Client: How does a binder grip a surface where exposed aromatic rings lie among charged side chains? That is the problem at this site on a cold shock domain-containing protein from Escherichia coli.

The target sequence is: MEGVIKWFSEEKGYGFITATNNIDYYFHVSDIKGSLLPEKGQNAHFNAESTSKGHRAKNITLTKNNIASDNRLDFCKNCNKKSFQE

The starting nanobody is: QVQLVESGGGLVQAGGSLRLSCTASGRTSSLYNMAWFRQAPGKERDRVSAIRLSDGTTWYHDSVKGRFTISRDNAKNTVYLQMNSLKPEDTAVYYCAASDVDHLNTDEVFDYWGQGTQVTVSS

Predicted complex (target, then binder):
């Protein structure tokens, strides 16, 4: 499925993709393949999951031609910061 | 940050009613949605109902439609869950949750949680 990064929060470690069907899909930064951080307006390919828990994007590939310097996960101060897993 | 406190749980006979309350405190002006979740022993936590605080738009799990009603009092930073026609299958710990993200129908955006209140429905 294809869409565009709607927003991403480094503090929350998640964001949303607006798909071509106009549905917003939740993603966690861990769902992104590779080392690039998402930016608003990037094109994305992903596997859509739609369940009673919501719409979620998995196996995300970012496809926009951006310069990727310093967009790595090791520069994301809050990307590993999650609310407690129970 | 935001703190959530639930109340109103207890033991009730099948066919009875309970009203749960959840009051938010702290940085409540950033809250967009509040919700009720429930978890029965040995089961995953499931979203029961949710409400958008700005306009009162609601969502209900199919298993509770027509029996449960979520409502809000924004002046008190409180949401309610009126539970009618209770069944033994409704027995669970009920959790209040809140989100500062504008996505009512996604479980993953609820970053703030109460401690839970037990609801037990006996036959």
């Amino acid at each position: 499925m294809e869409g565009v990064i709607k927003w991403f929060s480094e503090e929350k470690g998640y964001g949303f993709i607006t798909a071509t069907n106009n549905i917003d899909y939740y993603f966690h930064v861990s769902d992104i393949k590779g080392s690039l951080l998402p930016e608003k307006g990037q094109n994305a390919h992903f596997n859509a999951e739609s369940t009673s828990k919501g719409h979620r994007a998995k196996n995300i590939t970012l496809t926009k031609n951006n310069i990727a310097s310093d967009n790595r996960l090791d520069f994301c101060k809050n990307c590993n910061k999650k609310s407690f897993q129970e | 940050q935001v703190q959530l406190v639930e109340s109103g749980g207890g033991l009730v006979q099948a066919g009875g009613s309970l009203r749960l309350s959840c009051t938010a405190s702290g940085r409540t002006s950033s809250l967009y949605n509040m919700a009720w979740f429930r978890q029965a022993p040995g089961k995953e936590r499931d979203r029961v109902s949710a409400i958008r605080l700005s306009d009162g738009t609601t969502w209900y799990h199919d298993s509770v439609k027509g029996r449960f009603t979520i409502s809000r009092d924004n002046a008190k930073n409180t949401v309610y869950l009126q539970m009618n026609s209770l069944k033994p299958e409704d027995t669970a710990v009920y959790y209040c949750a809140a989100s500062d993200v504008d996505h009512l129908n996604t479980d993953e955006v609820f970053d703030y949680w109460g401690q839970g209140t037990q609801v037990t429905v006996s036959s």

Consultant: The structures and binding effects here are all model predictions, so experiments might show something different. Numbering runs sequentially along each chain, not by an antibody scheme. Residues numbered from 100 up belong to the binder's CDR3 loop, which makes most of the interface. Lower numbers are the target's unless I assign them to the binder's framework.

Client: The first step combines Val101→Met and Thr106→Arg. The valine rests against the target's Trp7, Lys12 and Tyr14, and the threonine against Tyr26. What happens?

Consultant: The variant is predicted to bind much worse, and has no reliable pose. Methionine may be too long, or arginine unwelcome near the target's positive charges, but the effects can't be separated. The starting design stays.

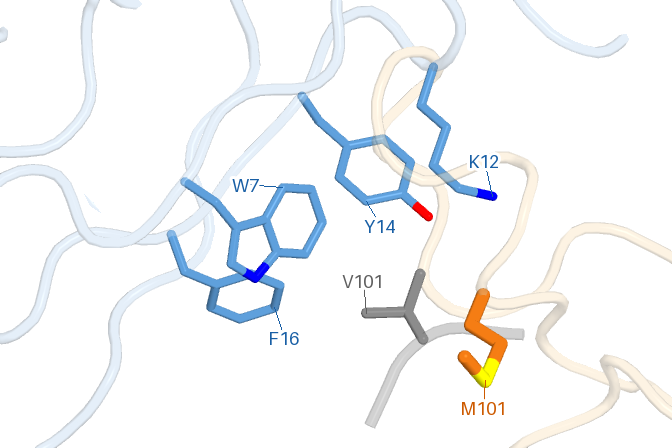
Val101→Met beside target Trp7, Lys12, Tyr14 and Phe16, with the old side chain gray, the new one orange and target residues blue. Here and below, any dashes link polar atoms that lie close in one sampled model; the text goes by what most predictions agree on, which may be fewer bonds.

Client: What about Asn105→Asp with Glu108→Tyr? Asn105 only grazes Lys53 and Gly54, while Glu108 lies against Tyr26 and forms a salt bridge with Arg56.

Consultant: That is a large predicted gain, and becomes the best design so far. Asp105 remains peripheral, but Tyr108 lies against Tyr26, Lys53, Gly54 and Arg56. The pose shifts: Thr106 leaves Tyr26 to hydrogen-bond with the Lys53 backbone, Asp111 settles against Tyr14, and the binder's framework Asp46 loses its salt bridge to Lys53. A broad ring plausibly covers this patch better than a carboxylate, though the step isolates neither substitution.

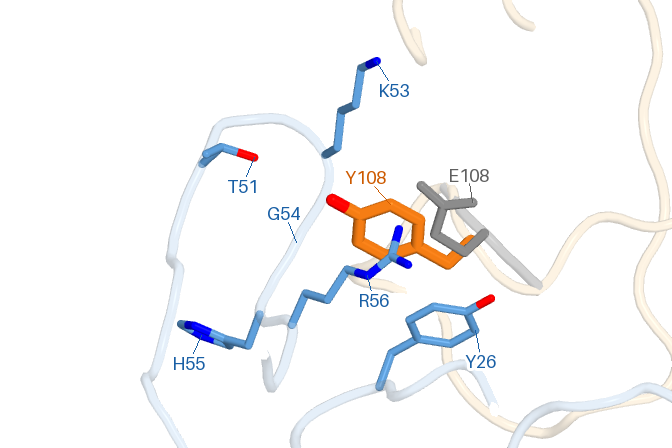
Glu108→Tyr with target Tyr26, Lys53, Gly54 and Arg56.

Client: Building on that, what does Asp100→Leu do? The aspartate has a salt bridge to the target's Lys12.

Consultant: The modelled interface deteriorates sharply, leaving no trustworthy pose. Leucine is similar in size but cannot pair with lysine, which suggests that the charge matters. Asp100 stays.

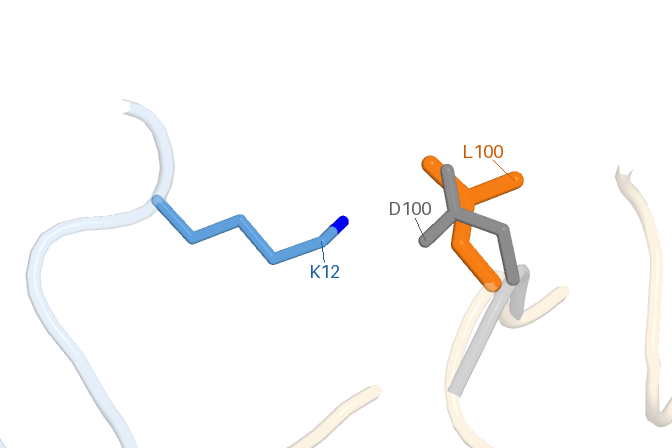
Asp100→Leu with target Lys12.

Client: Next come Tyr108→Leu and Asp111→Ser. Tyr108 covers the patch around Tyr26. Asp111 pairs with Lys12, and both touches and hydrogen-bonds to Tyr14.

Consultant: Together they are predicted to be very harmful, and are dropped. The binder can't be placed with confidence. Losing either the ring or the carboxylate could be responsible.

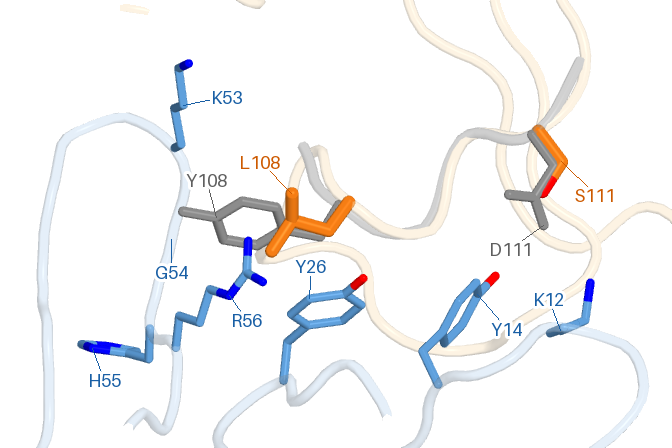
Tyr108→Leu and Asp111→Ser with target Lys12, Tyr14, Tyr26 and Arg56.

Client: And Val109→Gln? The valine sits on the target's Tyr14 and Phe16.

Consultant: A large predicted loss, so valine stays. Glutamine only brushes Tyr14, and the binder shifts. Val101 leaves Tyr14, and the binder's framework Glu44 trades its Lys53 salt bridge for a hydrogen bond to Ser52, although His103 reaches Lys6 and Thr106 reaches Phe16. The aromatic rings probably suit a compact, nonpolar partner better than a flexible amide.

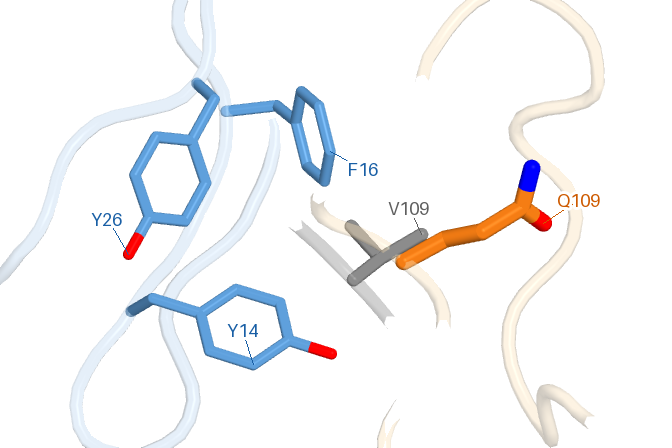
Val109→Gln with target Tyr14, Phe16 and Tyr26.

Client: How does Asp111→Thr fare alone, at the position that holds Lys12 and Tyr14?

Consultant: It is predicted to bind far worse than the best design so far. Threonine makes only glancing contact with Tyr14, and both the salt bridge and the hydrogen bond disappear. A hydroxyl apparently can't replace a carboxylate that serves both partners.

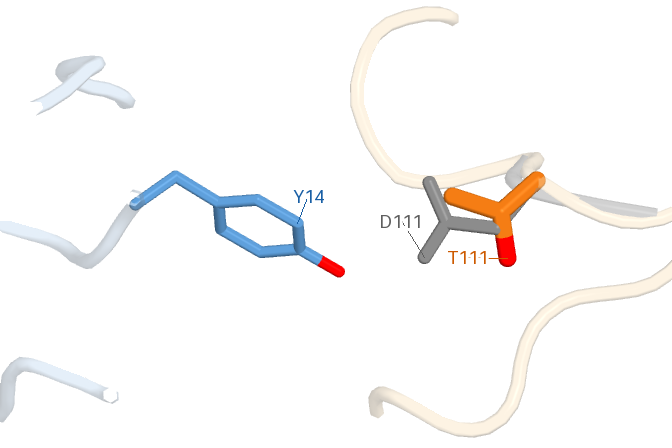
Asp111→Thr with target Tyr14.

Client: Suppose Asp111→Gln comes with Asp107→Ala. Asp111 has those same partners, while Asp107 leans on Lys53 and bonds to it backbone to backbone.

Consultant: The predicted loss is large, and neither is kept. Ala107 preserves the Lys53 contacts, but Gln111 hardly reaches Lys12 or Tyr14. The binder's framework Glu44 also loses its salt bridge, while Thr106 gains contact with Phe16 and Tyr108 a hydrogen bond to Thr51. Given the threonine result, I suspect the missing charge at 111, without clearing alanine.

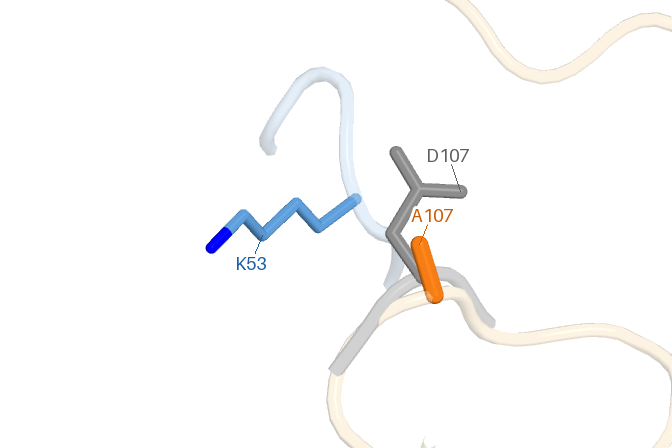
Asp107→Ala with target Lys53.

Client: Then Thr106→Ser and Tyr108→Thr? Thr106 bonds to the Lys53 backbone, and Tyr108 touches Tyr26, Lys53, Gly54 and Arg56.

Consultant: The modelled interface deteriorates badly, with no dependable pose, so both are discarded. Serine retains a hydroxyl, whereas threonine offers much less surface than tyrosine. That makes 108 the likelier cause, though only by inference.

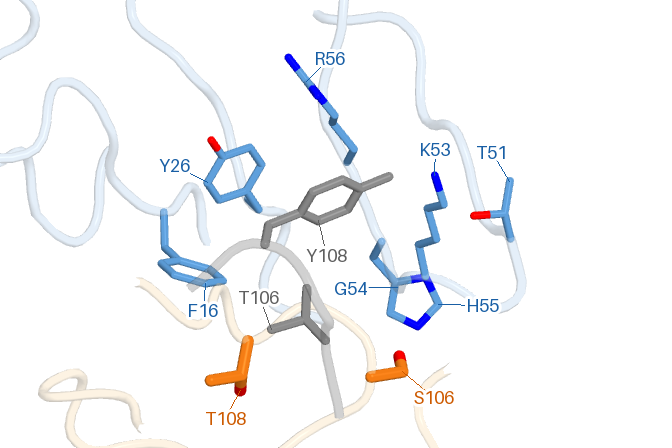
Thr106→Ser and Tyr108→Thr with target Phe16, Tyr26, Lys53 and Arg56.

Client: What if both valines change, as Val101→Asn and Val109→Met? The first touches Trp7, Lys12 and Tyr14, the second Tyr14 and Phe16.

Consultant: That variant is predicted to bind much worse, and its placement is uncertain. Added polarity at 101 or added length at 109 could each disturb the fit against the rings. Both valines remain.

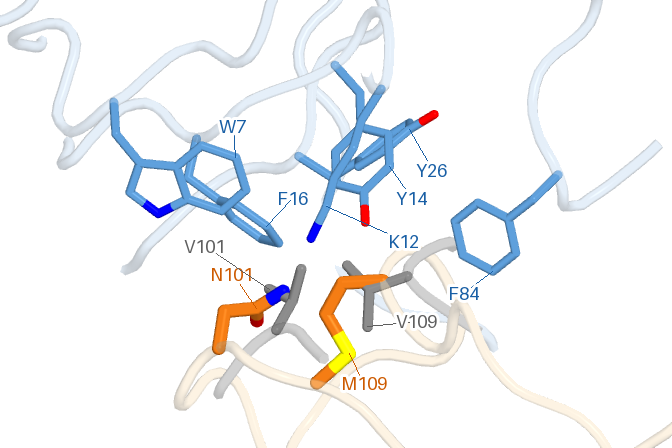
Val101→Asn and Val109→Met with target Trp7, Lys12, Tyr14 and Phe16.

Client: Now take Asp100→Trp with Tyr108→Glu. One replaces a partner of Lys12, and the other returns the residue on Tyr26 and Arg56 to its starting identity.

Consultant: This brings a heavy predicted loss and no credible pose, so it is set aside. That fits the earlier steps, since it removes both an acid that seems important and the ring that accompanied the gain.

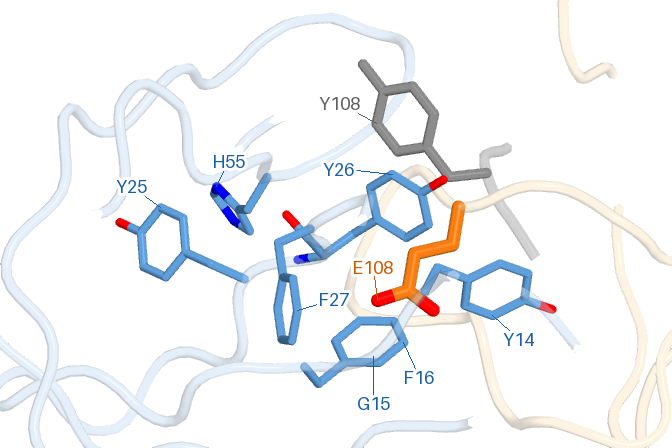
Tyr108→Glu with target Tyr14, Phe16, Tyr26 and His55.

Client: How about Asp107→Phe and Val109→Ile? Asp107 lies along Lys53, and Val109 on Tyr14 and Phe16.

Consultant: The pair is predicted to be very harmful and isn't carried forward. There is no reliable structure to explain why. Isoleucine adds just one carbon, but phenylalanine adds bulk and removes a charge beside lysine, so this doesn't show that isoleucine alone is a problem.

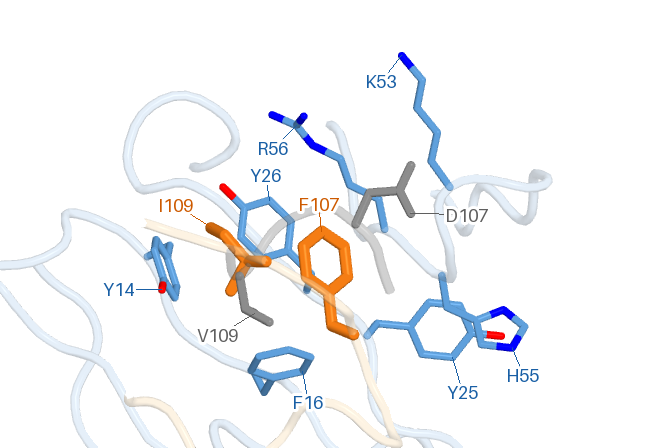
Asp107→Phe and Val109→Ile with target Tyr14, Phe16, Tyr26 and Lys53.

Client: And Val101→Trp with Asp105→Asn? Val101 meets Trp7, Lys12 and Tyr14, while Asp105 skims Lys53 and Gly54.

Consultant: Binding is predicted to be far worse, with no settled pose, and neither stays. Asparagine is accommodated in the starting design, so crowding by tryptophan seems plausible, though it isn't isolated.

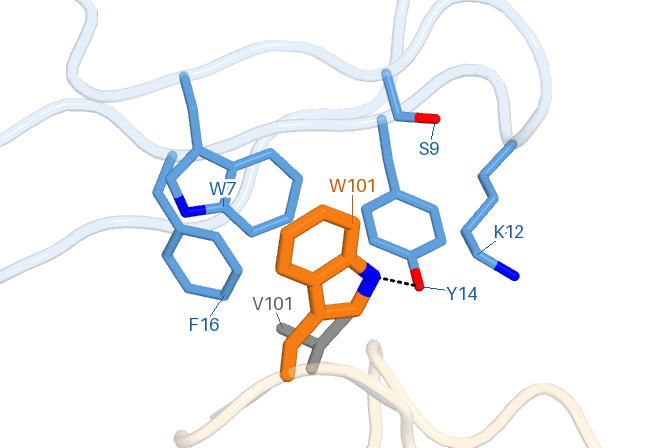
Val101→Trp with target Trp7, Lys12, Tyr14 and Phe16.

Client: What comes of Asp105→Tyr and Tyr108→Val? Asp105 is at the fringe of Lys53 and Gly54, and Tyr108 is against those residues, Tyr26 and Arg56.

Consultant: Another large predicted loss, leaving the best design so far unchanged. The new contacts are uncertain. Valine probably can't span the patch, and a ring at 105 evidently doesn't rescue the variant.

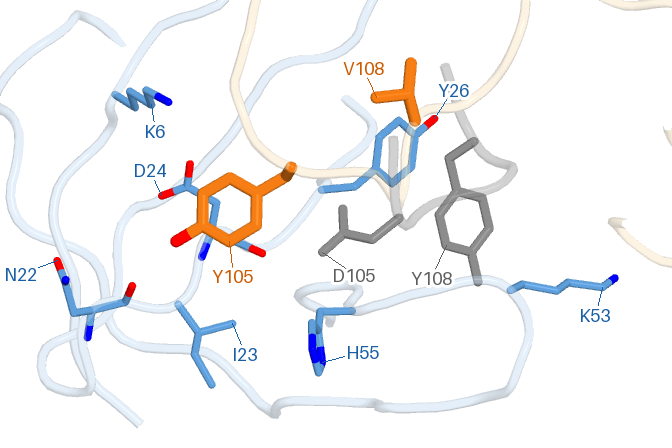
Asp105→Tyr and Tyr108→Val with target Asp24, Tyr26, Lys53 and His55.

Client: Consider Asp105→Arg with Asp107→Glu. Both aspartates are near Lys53, the first loosely and the second through packing and a backbone bond.

Consultant: They are predicted to bind worse, though less drastically, and aren't kept. Arg105 stays marginal and Glu107 retains the Lys53 interactions, so the contacts don't explain the loss. Repulsion between arginine and Lys53 is one possibility.

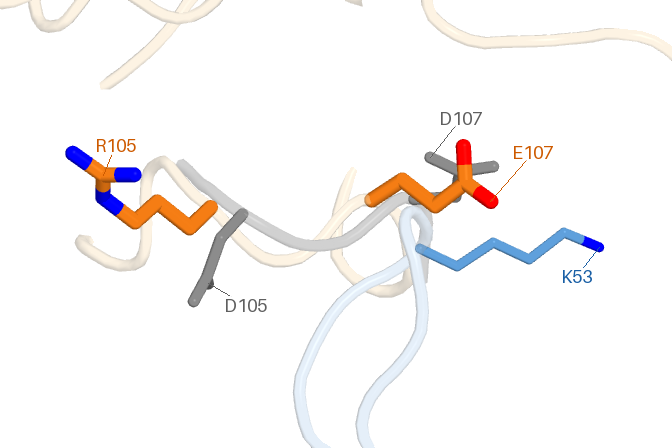
Asp105→Arg and Asp107→Glu with target Lys53.

Client: What does Thr106→Tyr do? The threonine hydrogen-bonds to the target's backbone at Lys53.

Consultant: It is predicted to be harmless but no real help, so threonine stays for this step. Tyrosine lies against Phe16, Tyr26, Gly54 and His55, and bonds to the Asp24 backbone instead. The extra contact may merely offset the cost of fitting a large ring and giving up the old bond.

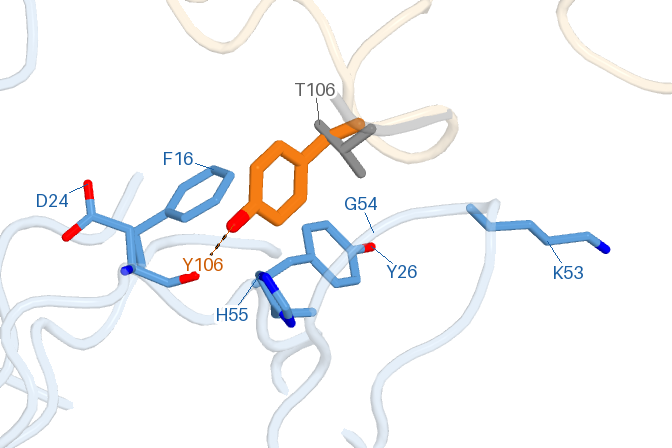
Thr106→Tyr with target Phe16, Asp24, Tyr26, Gly54 and His55.

Client: And Thr106→Asn, starting from that same bond to Lys53?

Consultant: The modelled interface improves, making this the best design so far. Asn106 touches Phe16 and hydrogen-bonds to the His55 backbone, while Tyr108 loses contact with Gly54. A small amide may meet the target's backbone with better geometry than threonine, and without tyrosine's bulk.

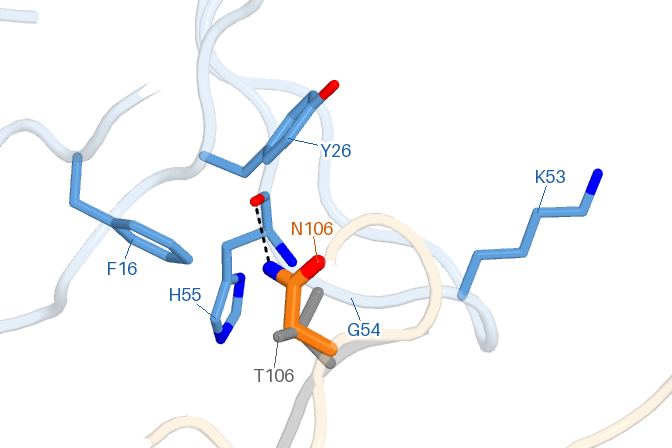
Thr106→Asn with target Phe16, Lys53 and His55.

Client: Next is Asp100→Glu with His103→Tyr. Asp100 pairs with Lys12, and His103 rests on Phe16 and Asp24.

Consultant: The combination is predicted to be helpful, and both are carried forward. Glu100 keeps the salt bridge. Tyr103 keeps histidine's packing and adds hydrogen bonds to Lys6 and Asp24. As the pose shifts, the binder's framework Arg47 bonds to the Ser52 backbone, and Val101 leaves Lys12 and Tyr14. Tyrosine's new bonds are an attractive explanation, but glutamate's longer reach may contribute.

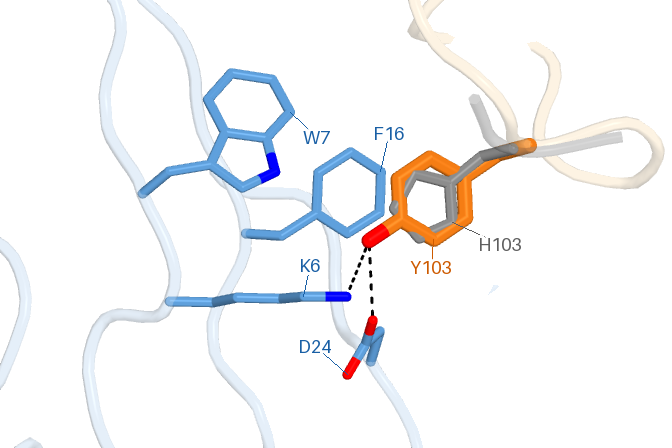
His103→Tyr with target Lys6, Trp7, Phe16 and Asp24.

Client: What about Asp105→Phe? The aspartate still scarcely meets Lys53 and Gly54.

Consultant: Predicted binding is essentially unchanged, and aspartate is retained. Phenylalanine is just as detached, which suggests that this design doesn't depend on a charge at 105.

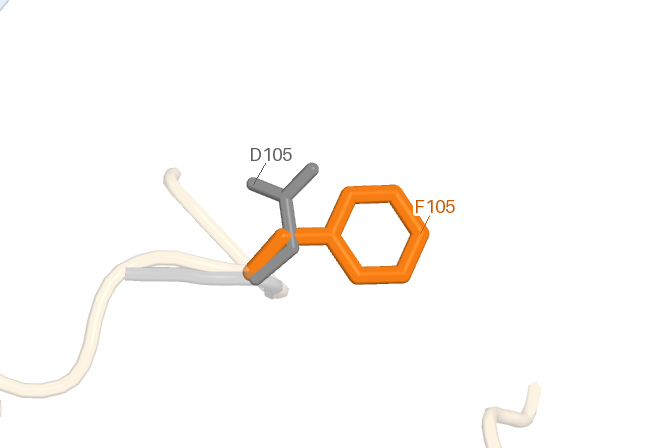
Asp105→Phe on the binder, with no target residue near enough to draw.

Client: And Tyr108→Arg? The ring now lies against Tyr26, Lys53 and Arg56.

Consultant: That is predicted to bind far worse, with no convincing pose. Arginine removes the ring and brings positive charge toward a lysine and an arginine, and either effect could hurt. As a lone substitution, it gives the clearest evidence that this position matters.

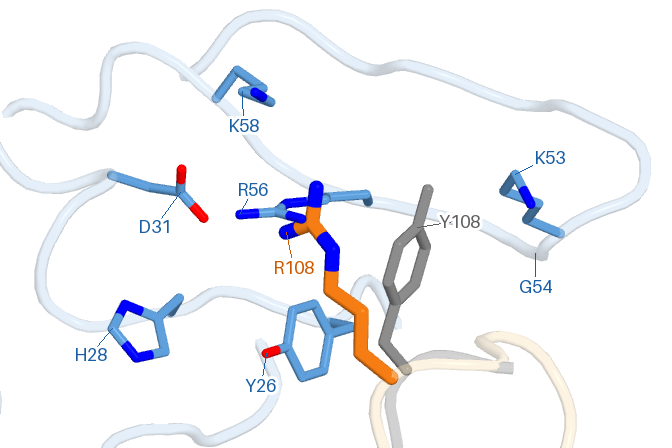
Tyr108→Arg with target Tyr26, Lys53, Gly54 and Arg56.

Client: Which design comes out best overall?

Consultant: The one carrying Asp100→Glu, His103→Tyr, Asn105→Asp, Thr106→Asn and Glu108→Tyr. It is predicted to bind far better than the start, and its interface is modelled with confidence.

Its sequence is: QVQLVESGGGLVQAGGSLRLSCTASGRTSSLYNMAWFRQAPGKERDRVSAIRLSDGTTWYHDSVKGRFTISRDNAKNTVYLQMNSLKPEDTAVYYCAASEVDYLDNDYVFDYWGQGTQVTVSS

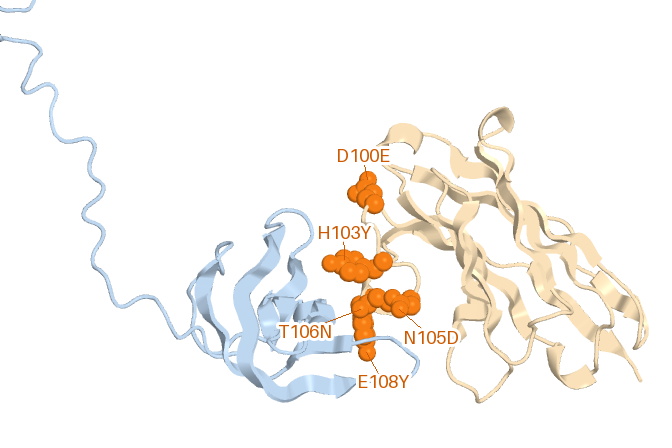
The whole final complex, with the target pale blue, the binder pale orange and side chains that differ from the start as orange spheres.

Client: So what does this target want from a binder?

Consultant: The predictions favor acids at binder positions 100 and 111 to pair with the target's Lys12, with Asp111 also engaging Tyr14. They favor compact nonpolar residues against the exposed rings: Val109 on Tyr14 and Phe16 and, less directly tested, Val101 on Trp7. Tyrosines suit the places where rings and charges meet, at 108 against Tyr26, Lys53 and Arg56, and at 103 against Phe16, Asp24 and Lys6. Asn106 and the main chain of 107 bond to the target's backbone, while the binder's framework Glu44 and Arg47 hold the loop at Lys53 and Ser52. Position 105 appears to contribute little.

The predictions argue against neutralizing either acid at Lys12, putting a polar side chain at 109, or placing arginine at 108. Smaller residues at 108 and bulkier ones at 101 also look risky, though that evidence comes only from paired substitutions.